Biochemist: The target is 2-oxo-4-hydroxy-4-carboxy-5-ureidoimidazoline decarboxylase from Actinomycetes: MDVTEFNEMSDRAAEALIRPCAAIDSFVDALLAARPYADLATLLATAEAQAATWTMAEVDSALADHPRIGESLSREGSRESSSTDSSERAPAAASVAMSSSEQSGVDLTDEDLAARLRRGNRAYEERFGRIYLVRAAGRSTAELVEILEQRLGNDPVTESSVTAAQLGEIALLRLRGIFS

The starting design is a minibinder of 66 residues: QDDDDDDYEYFLRVAQRIIENSNGMSAEEYDRLLRDAESRVGSEVIRIAFRAIRAYFKYFFSIARR

Structure prediction before any mutation:
Amino acid sequence: MDVTEFNEMSDRAAEALIRPCAAIDSFVDALLAARPYADLATLLATAEAQAATWTMAEVDSALADHPRIGESLSREGSRESSSTDSSERAPAAASVAMSSSEQSGVDLTDEDLAARLRRGNRAYEERFGRIYLVRAAGRSTAELVEILEQRLGNDPVTESSVTAAQLGEIALLRLRGIFS
Amino acid sequence: QDDDDDDYEYFLRVAQRIIENSNGMSAEEYDRLLRDAESRVGSEVIRIAFRAIRAYFKYFFSIARR
Repeated sequence: MDVTEFNEMSDRAAEALIRPCAAIDSFVDALLAARPYADLATLLATAEAQAATWTMAEVDSALADHPRIGESLSREGSRESSSTDSSERAPAAASVAMSSSEQSGVDLTDEDLAARLRRGNRAYEERFGRIYLVRAAGRSTAELVEILEQRLGNDPVTESSVTAAQLGEIALLRLRGIFS
Repeated sequence: QDDDDDDYEYFLRVAQRIIENSNGMSAEEYDRLLRDAESRVGSEVIRIAFRAIRAYFKYFFSIARR
């Protein structure tokens, strides 16, 4: 995709590109409102600056449909429980498909790592009330488990900031890929 | 309008296929699947959505090999 194309798209088409990157209305609205962009670097700088303003309510809403690290998902049944009209379901499905590819380095054949990941995810959700979110792209299962076990020791305010930063990293990774 | 709804439903089916096969497809297989899917829809919004996913997967596989 080309930034010039993005600048000239209808709002509906432009939203279809951005929402899979982060399902946050303020993010989508800000990136559309700042069109036209001179270049990709300007678009990414705008996205990064806007992501720094996300509230935890916005972050938590975006995480509601995000898969856990190492989670194998069949989505046939969940379509009905998360269903709105088709134009909102498509960005969510695109985001989950991107998440599945971002986790391609996750290998659960090591039973000890798999057990630690399951226990860590459960402990994380019990302590913080949200899923463990991390940029999985380019990381091994062992790295993701080690990060999880370290982050379990954070105080809740620190961990909220780390979660929001990871969501922003994922959004920027996806924007770079869409506009590559 | 009815054509747009069909295209959205088709997009959801293709996305679901990608999710279900996340461990088994090569970069070339994703590229072929998404090119074929784009050619089958009339909605500009859905064509843009397929192109976005295809561009992302090409980029992702290029950096994931490192």

Where do they meet?

Structural biologist: The binder's first and third helices lie against a mostly helical surface. The first runs mainly along the target's Ser86 to Ser100. The third reaches from the target's N-terminal region, across Met98, to its C-terminal stretch around Ile178. All the structures and effects on binding here are computed judgments of a modelled interface, not measurements.

Biochemist: Each round modifies the best binder so far, the parent sequence. What comes of serine in place of Ala55, in the third helix?

Structural biologist: Predicted affinity is about the same, so the parent sequence stays. Serine keeps alanine's contact with the target's Ile178 and adds a hydrogen bond to the backbone of its Met1, with no evident benefit.

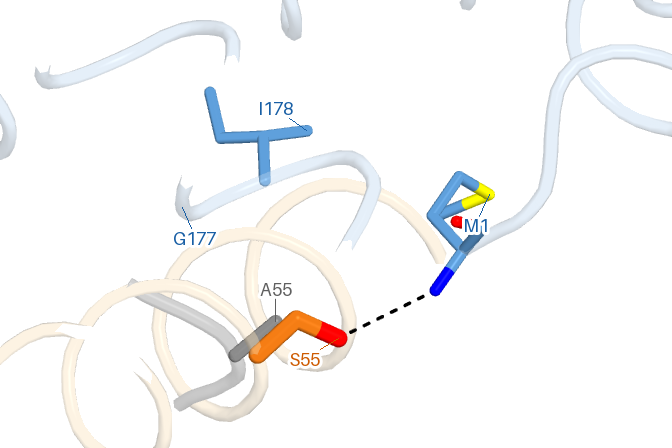
Serine in place of Ala55 near target Met1 and Ile178, with the old side chain gray, the new one orange and target residues blue. Only one of the repeated predictions is pictured each time, with dashes for its possible hydrogen bonds; a bond that most other predictions lack is treated as absent in the text.

Biochemist: And valine in place of Tyr59, one turn along?

Structural biologist: That is a large predicted loss, and it is dropped. Tyrosine spreads over the target's Leu173, Arg176, Gly177 and Ser180, whereas valine reaches only Gly177. The first helix also loses contacts with target Val96 and Ser100. A short, branched side chain probably cannot cover this patch.

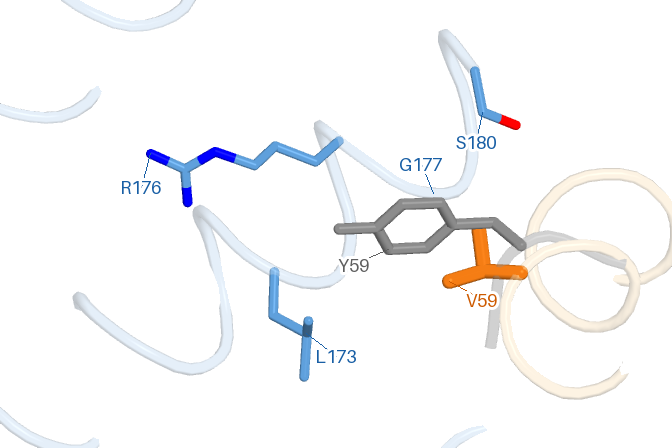
Valine in place of Tyr59, with target Leu173, Arg176, Gly177 and Ser180.

Biochemist: What about glutamate in place of Ile48, earlier in the third helix?

Structural biologist: It ranks far lower and is discarded. Isoleucine nestles among the target's Met1, Met9 and Leu17. Glutamate keeps Met9 and picks up Ala13, but leaves the others. Stripping water from a carboxylate in such nonpolar surroundings is likely costly.

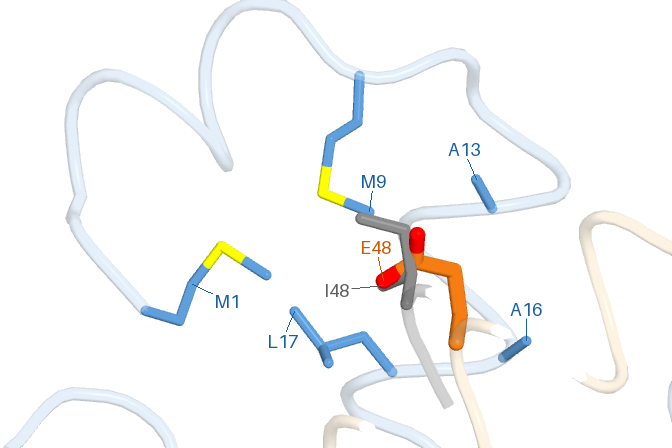
Glutamate in place of Ile48, with target Met1, Met9, Ala13 and Leu17.

Biochemist: How does asparagine in place of Tyr56 fare?

Structural biologist: Predicted affinity falls, so tyrosine stays. From the third helix it touches the target's Met98, Glu102, Leu173, Arg174 and Gly177, and hydrogen-bonds to Glu102. Asparagine retains only Met98, apparently too short to bridge these target helices.

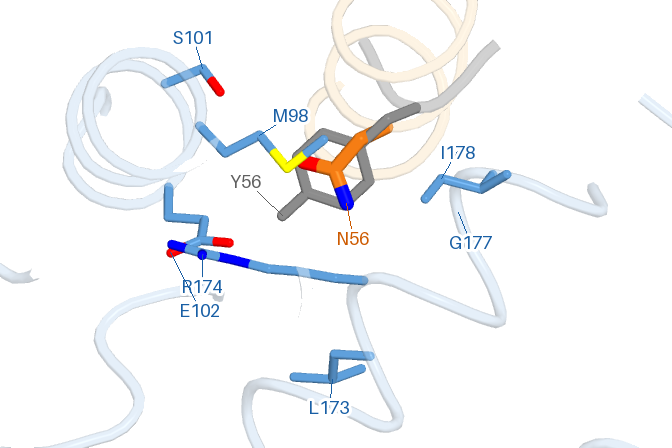
Asparagine in place of Tyr56, with target Met98, Glu102, Leu173 and Arg174.

Biochemist: Next, glutamine in place of Ala52 with leucine in place of Tyr59?

Structural biologist: The pair ranks far lower and is set aside. Alanine touches only the target's Ile178; glutamine adds Met98 and Leu17, hydrogen-bonding to the latter's backbone. Leucine, like valine, keeps only target Gly177 from tyrosine's patch. Losing that ring could explain the result, but the two effects are not separated.

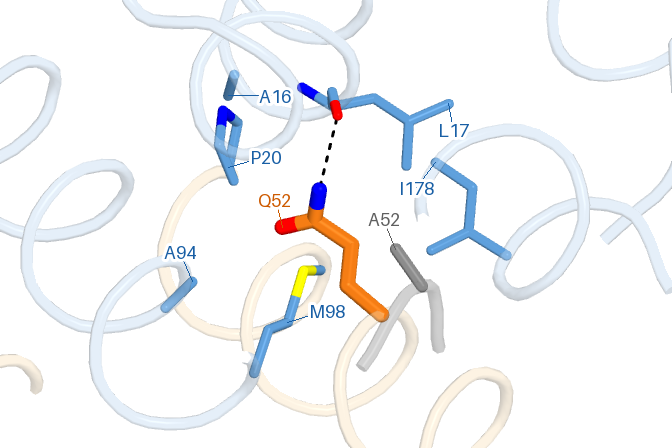
Glutamine in place of Ala52, with target Leu17, Met98 and Ile178.

Biochemist: What happens with glycine in place of Ala55?

Structural biologist: There is a predicted loss, and alanine remains. Its methyl group rests on the target's Ile178, while glycine only grazes Gly177, Ile178 and Ser180. The binder's Tyr56 also loses target Gly177. The missing methyl and glycine's weak helix preference may both contribute.

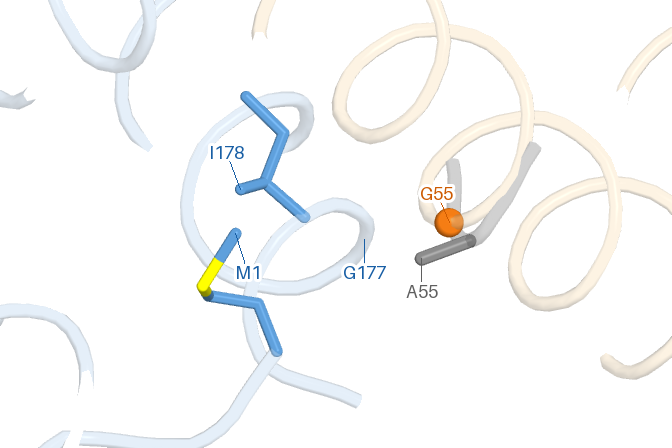
Glycine in place of Ala55, with target Gly177 and Ile178.

Biochemist: In the first helix, what of phenylalanine in place of Tyr8 and methionine in place of Leu12?

Structural biologist: The ranking hardly moves, and neither is kept. Position 8 gives up a hydrogen bond to the target's Arg12 and contact with Ser87, keeping Ser86 and gaining Arg89 and Ala90. Position 12 shifts from those last two to target Ala93. The exchanges may roughly cancel.

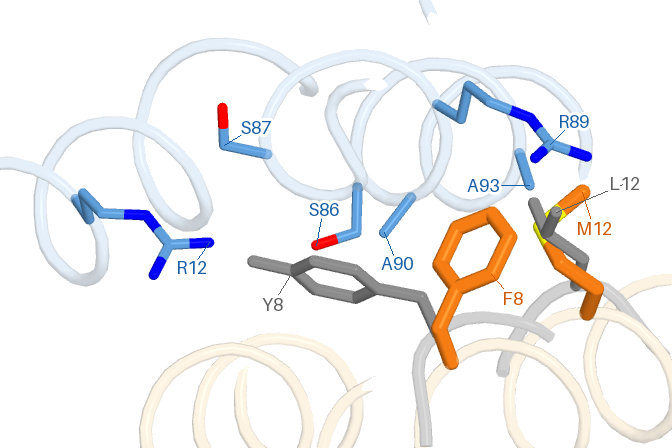
Phenylalanine in place of Tyr8 and methionine in place of Leu12, with target Arg12, Ser86, Arg89, Ala90 and Ala93.

Biochemist: And lysine in place of Ala52?

Structural biologist: Predicted affinity falls sharply, leaving the parent sequence unchanged. The variant cannot be placed reliably, so its contacts are unknown. Alanine sits against the target's Ile178, where a long, charged side chain is presumably hard to accommodate.

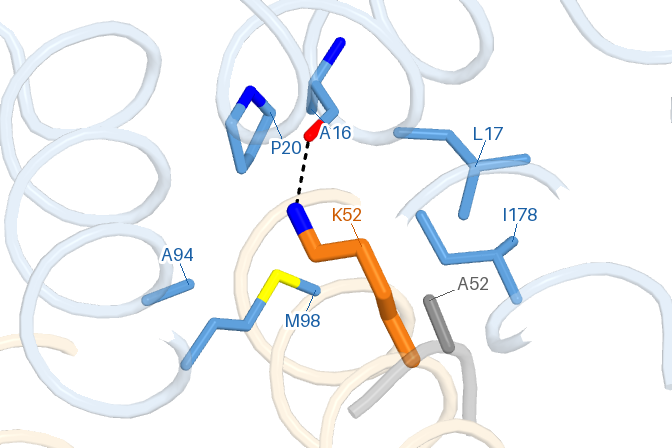
Lysine in place of Ala52, with target Leu17, Met98 and Ile178.

Biochemist: What about phenylalanine in place of Ala64, at the end of the third helix?

Structural biologist: It brings a predicted gain and joins the parent sequence. Alanine has no consistent partner, whereas the ring reaches the target's Ala137, Gly138 and Leu173. It seems to extend the interface by covering additional nonpolar surface.

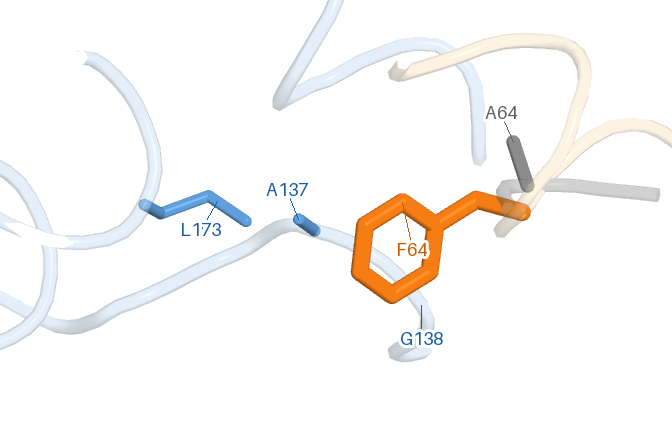
Phenylalanine in place of Ala64, with target Ala137, Gly138 and Leu173.

Biochemist: On that background, asparagine in place of Ile48 and arginine in place of Tyr56?

Structural biologist: This ranks far lower, and both are dropped. No dependable arrangement of the complex emerges. The pair removes both the isoleucine beside the target's Leu17 and the tyrosine bonded to its Glu102, plausibly disturbing two patches at once.

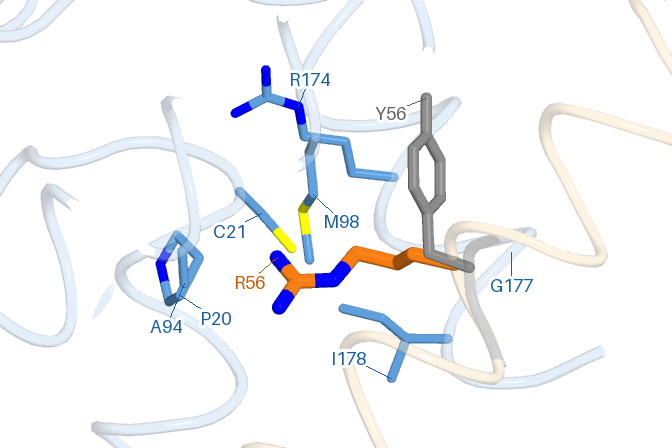
Arginine in place of Tyr56, laid onto the earlier design's pose, with target Met98, Arg174 and Ile178.

Biochemist: How about alanine in place of Phe11, in the first helix?

Structural biologist: The predicted loss is large, so phenylalanine stays. Its ring lies over the target's Ala90 and Ala94, while alanine makes no lasting contact. Such small target side chains probably leave room that the binder needs bulk to fill.

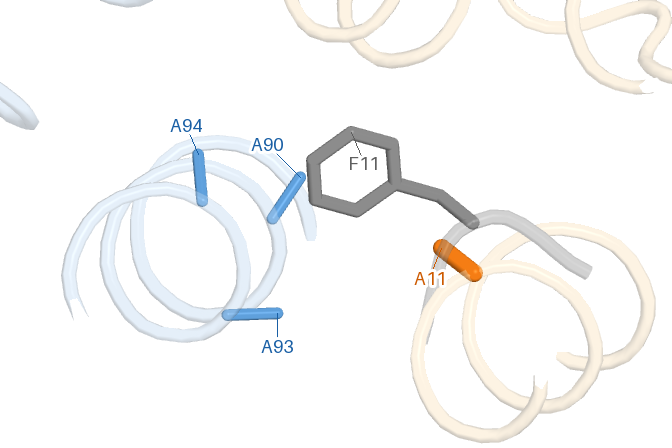
Alanine in place of Phe11, with target Ala90, Ala93 and Ala94.

Biochemist: What does serine in place of Ala55 do now that the binder has Phe64?

Structural biologist: Again it ranks about level and is not adopted. Both residues touch the target's Ile178, this time without serine's hydrogen bond. Taken with glycine's result, this suggests a small side chain is enough here, but having none is not.

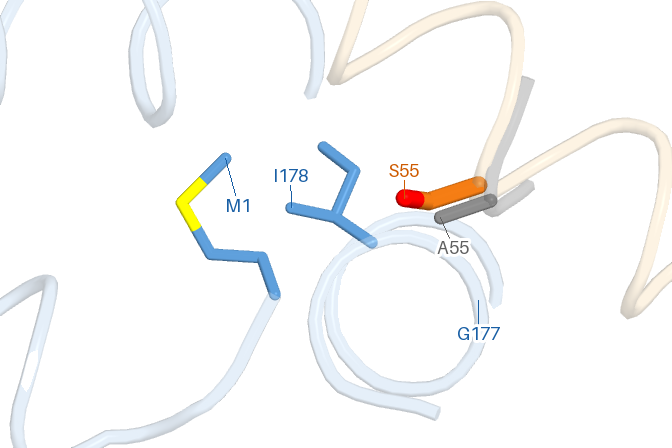
Serine in place of Ala55, with target Met1, Gly177 and Ile178.

Biochemist: And glutamine in place of the binder's Leu12?

Structural biologist: Predicted affinity holds roughly steady, and leucine is retained. In this parent sequence it leans on the target's Arg89, whereas glutamine merely brushes Ala93. That leucine contact appears to contribute little.

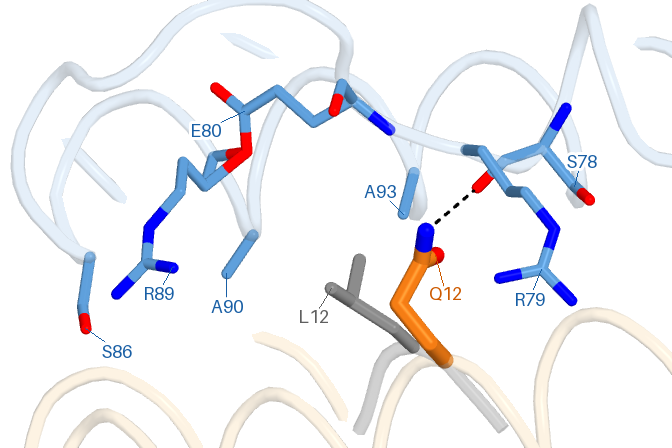
Glutamine in place of Leu12, with target Arg89 and Ala93.

Biochemist: What follows from phenylalanine in place of Tyr8 with valine in place of Ile19?

Structural biologist: There is no clear change in rank, so neither carries forward. Position 8 keeps the target's Ser86 but loses Ser87 and Ala90. Position 19, farther along the first helix, keeps target Val96 and trades Ala97 for Leu73. These conservative replacements seem tolerated together.

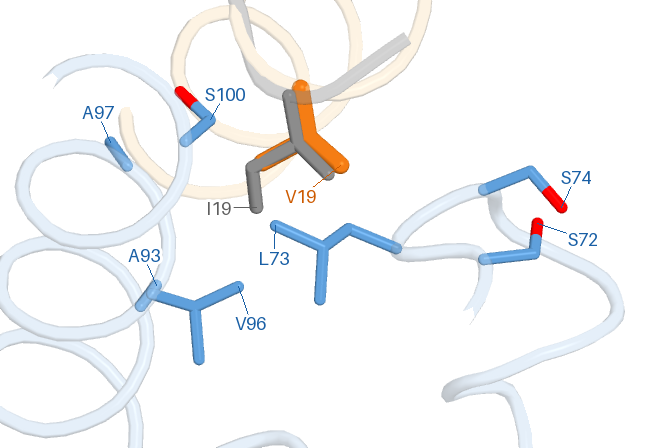
Valine in place of Ile19, with target Leu73, Val96 and Ala97.

Biochemist: Then serine in place of Ala55 with glutamate in place of Tyr59?

Structural biologist: Predicted affinity falls steeply, and the pair is discarded. Serine stays against the target's Ile178 and hydrogen-bonds to Ser180 and the backbones of Gly177 and Ile178. Glutamate keeps target Gly177 and Ser180 but loses Leu173 and Arg176. Since serine alone is neutral, replacing tyrosine is the likelier cause.

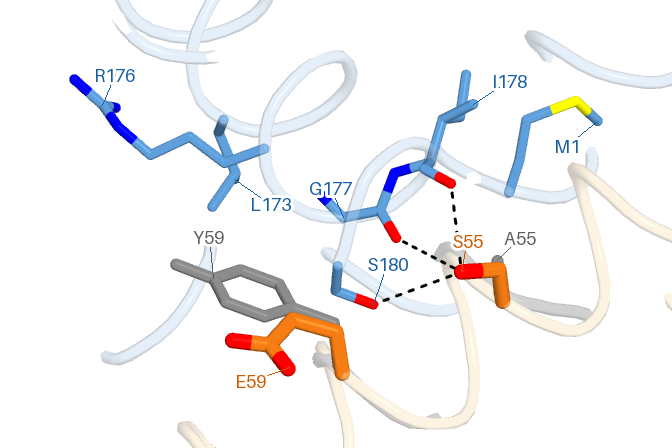
Glutamate in place of Tyr59 and serine in place of Ala55, with target Leu173, Arg176, Gly177, Ile178 and Ser180.

Biochemist: What about tyrosine in place of Phe57 and lysine in place of Tyr59?

Structural biologist: They give a large predicted loss and are not kept. Position 57 still touches the target's Ser101, and exchanges packing against Ala97 for a hydrogen bond to its backbone. Lysine loses target Leu173 and Arg176, as the other replacements of Tyr59 do. That points toward the missing ring, although position 57 may contribute.

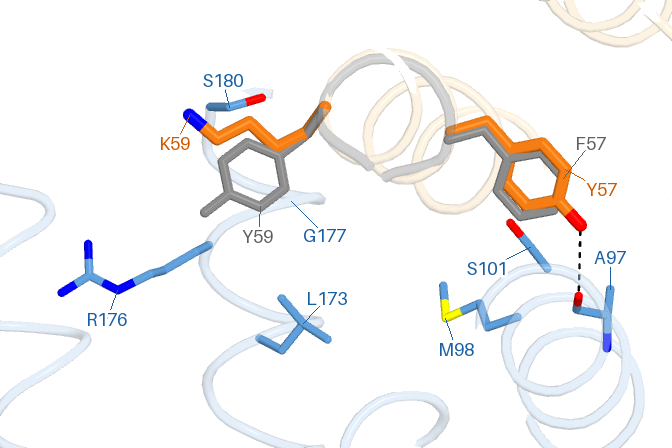
Lysine in place of Tyr59 and tyrosine in place of Phe57, with target Ala97, Ser101, Leu173 and Arg176.

Biochemist: And lysine in place of Ala15 with isoleucine in place of Ala52?

Structural biologist: The design ranks lower, so both alanines stay. On the first helix, lysine keeps the target's Ala93 and adds Ala97. Isoleucine keeps target Ile178 and adds Leu17 and Met98. However, the binder's Phe57 loses target Ala97 and Ser101. Added bulk at either position may unsettle the fit nearby.

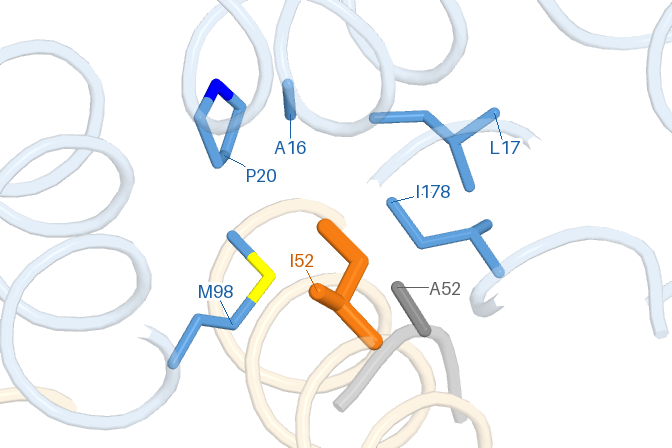
Isoleucine in place of Ala52, with target Leu17, Met98 and Ile178.

Biochemist: What comes of alanine in place of Ile48 with phenylalanine in place of Arg51?

Structural biologist: Predicted affinity rises, and both enter the parent sequence. Position 48 keeps the target's Leu17 and exchanges Met1 and Met9 for Ala13 and Ala16. Position 51 gives up a salt bridge with target Glu5, keeps Met1 and gains Leu17, which the binder's Ala52 now touches too. A small residue beside a ring may fit this nonpolar patch more closely, but neither replacement can take the credit alone.

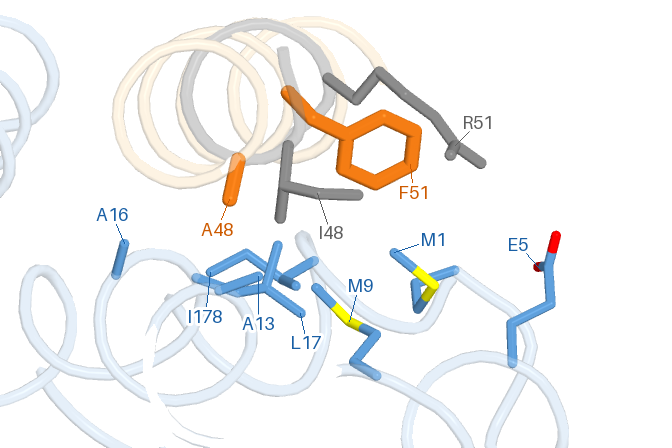
Alanine in place of Ile48 and phenylalanine in place of Arg51, with target Met1, Glu5, Ala13, Ala16 and Leu17.

Biochemist: Which design is best overall?

Structural biologist: The one carrying Ala48, Phe51 and Phe64, which ranks far higher than the start and has a confidently predicted interface: QDDDDDDYEYFLRVAQRIIENSNGMSAEEYDRLLRDAESRVGSEVIRAAFFAIRAYFKYFFSIFRR

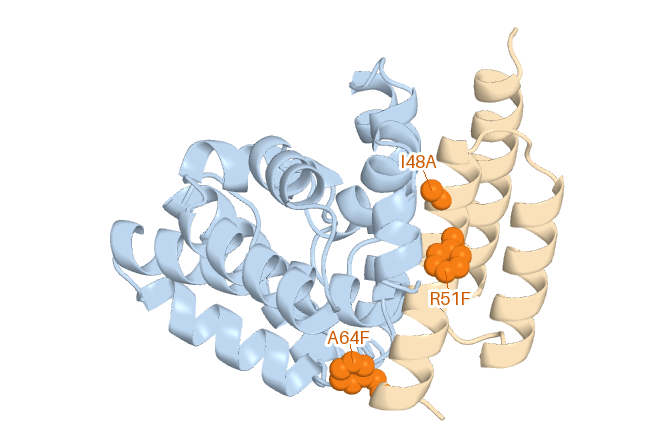
The whole final complex, with the target pale blue, the binder pale orange and side chains that differ from the start as orange spheres.

Biochemist: So what does this target want from a binder?

Structural biologist: The predictions favor aromatic side chains spread along the interface. The binder's Phe11 covers target Ala90 and Ala94, and its Tyr56 bridges target Met98 and Glu102 to Leu173 and Arg174. Its Tyr59 lies over target Arg176, Gly177 and Ser180, and its Phe64 extends the contact to the target loop at Ala137 and Gly138.

Between the rings, they favor small residues: alanine at binder position 52, and alanine or serine at 55. Facing the target's Met1 and Leu17, they prefer the nonpolar pairing of binder Ala48 and Phe51. Binder positions 8, 12 and 19 tolerate the replacements tried.

They argue against glutamate at 48, lysine at 52, glycine at 55 and removing the rings at 11, 56 or 59. Other bulky residues at 52 look doubtful, though they appear only in pairs. No design that adds hydrogen bonds at a replaced position ranks higher, so the predictions favor close nonpolar packing first.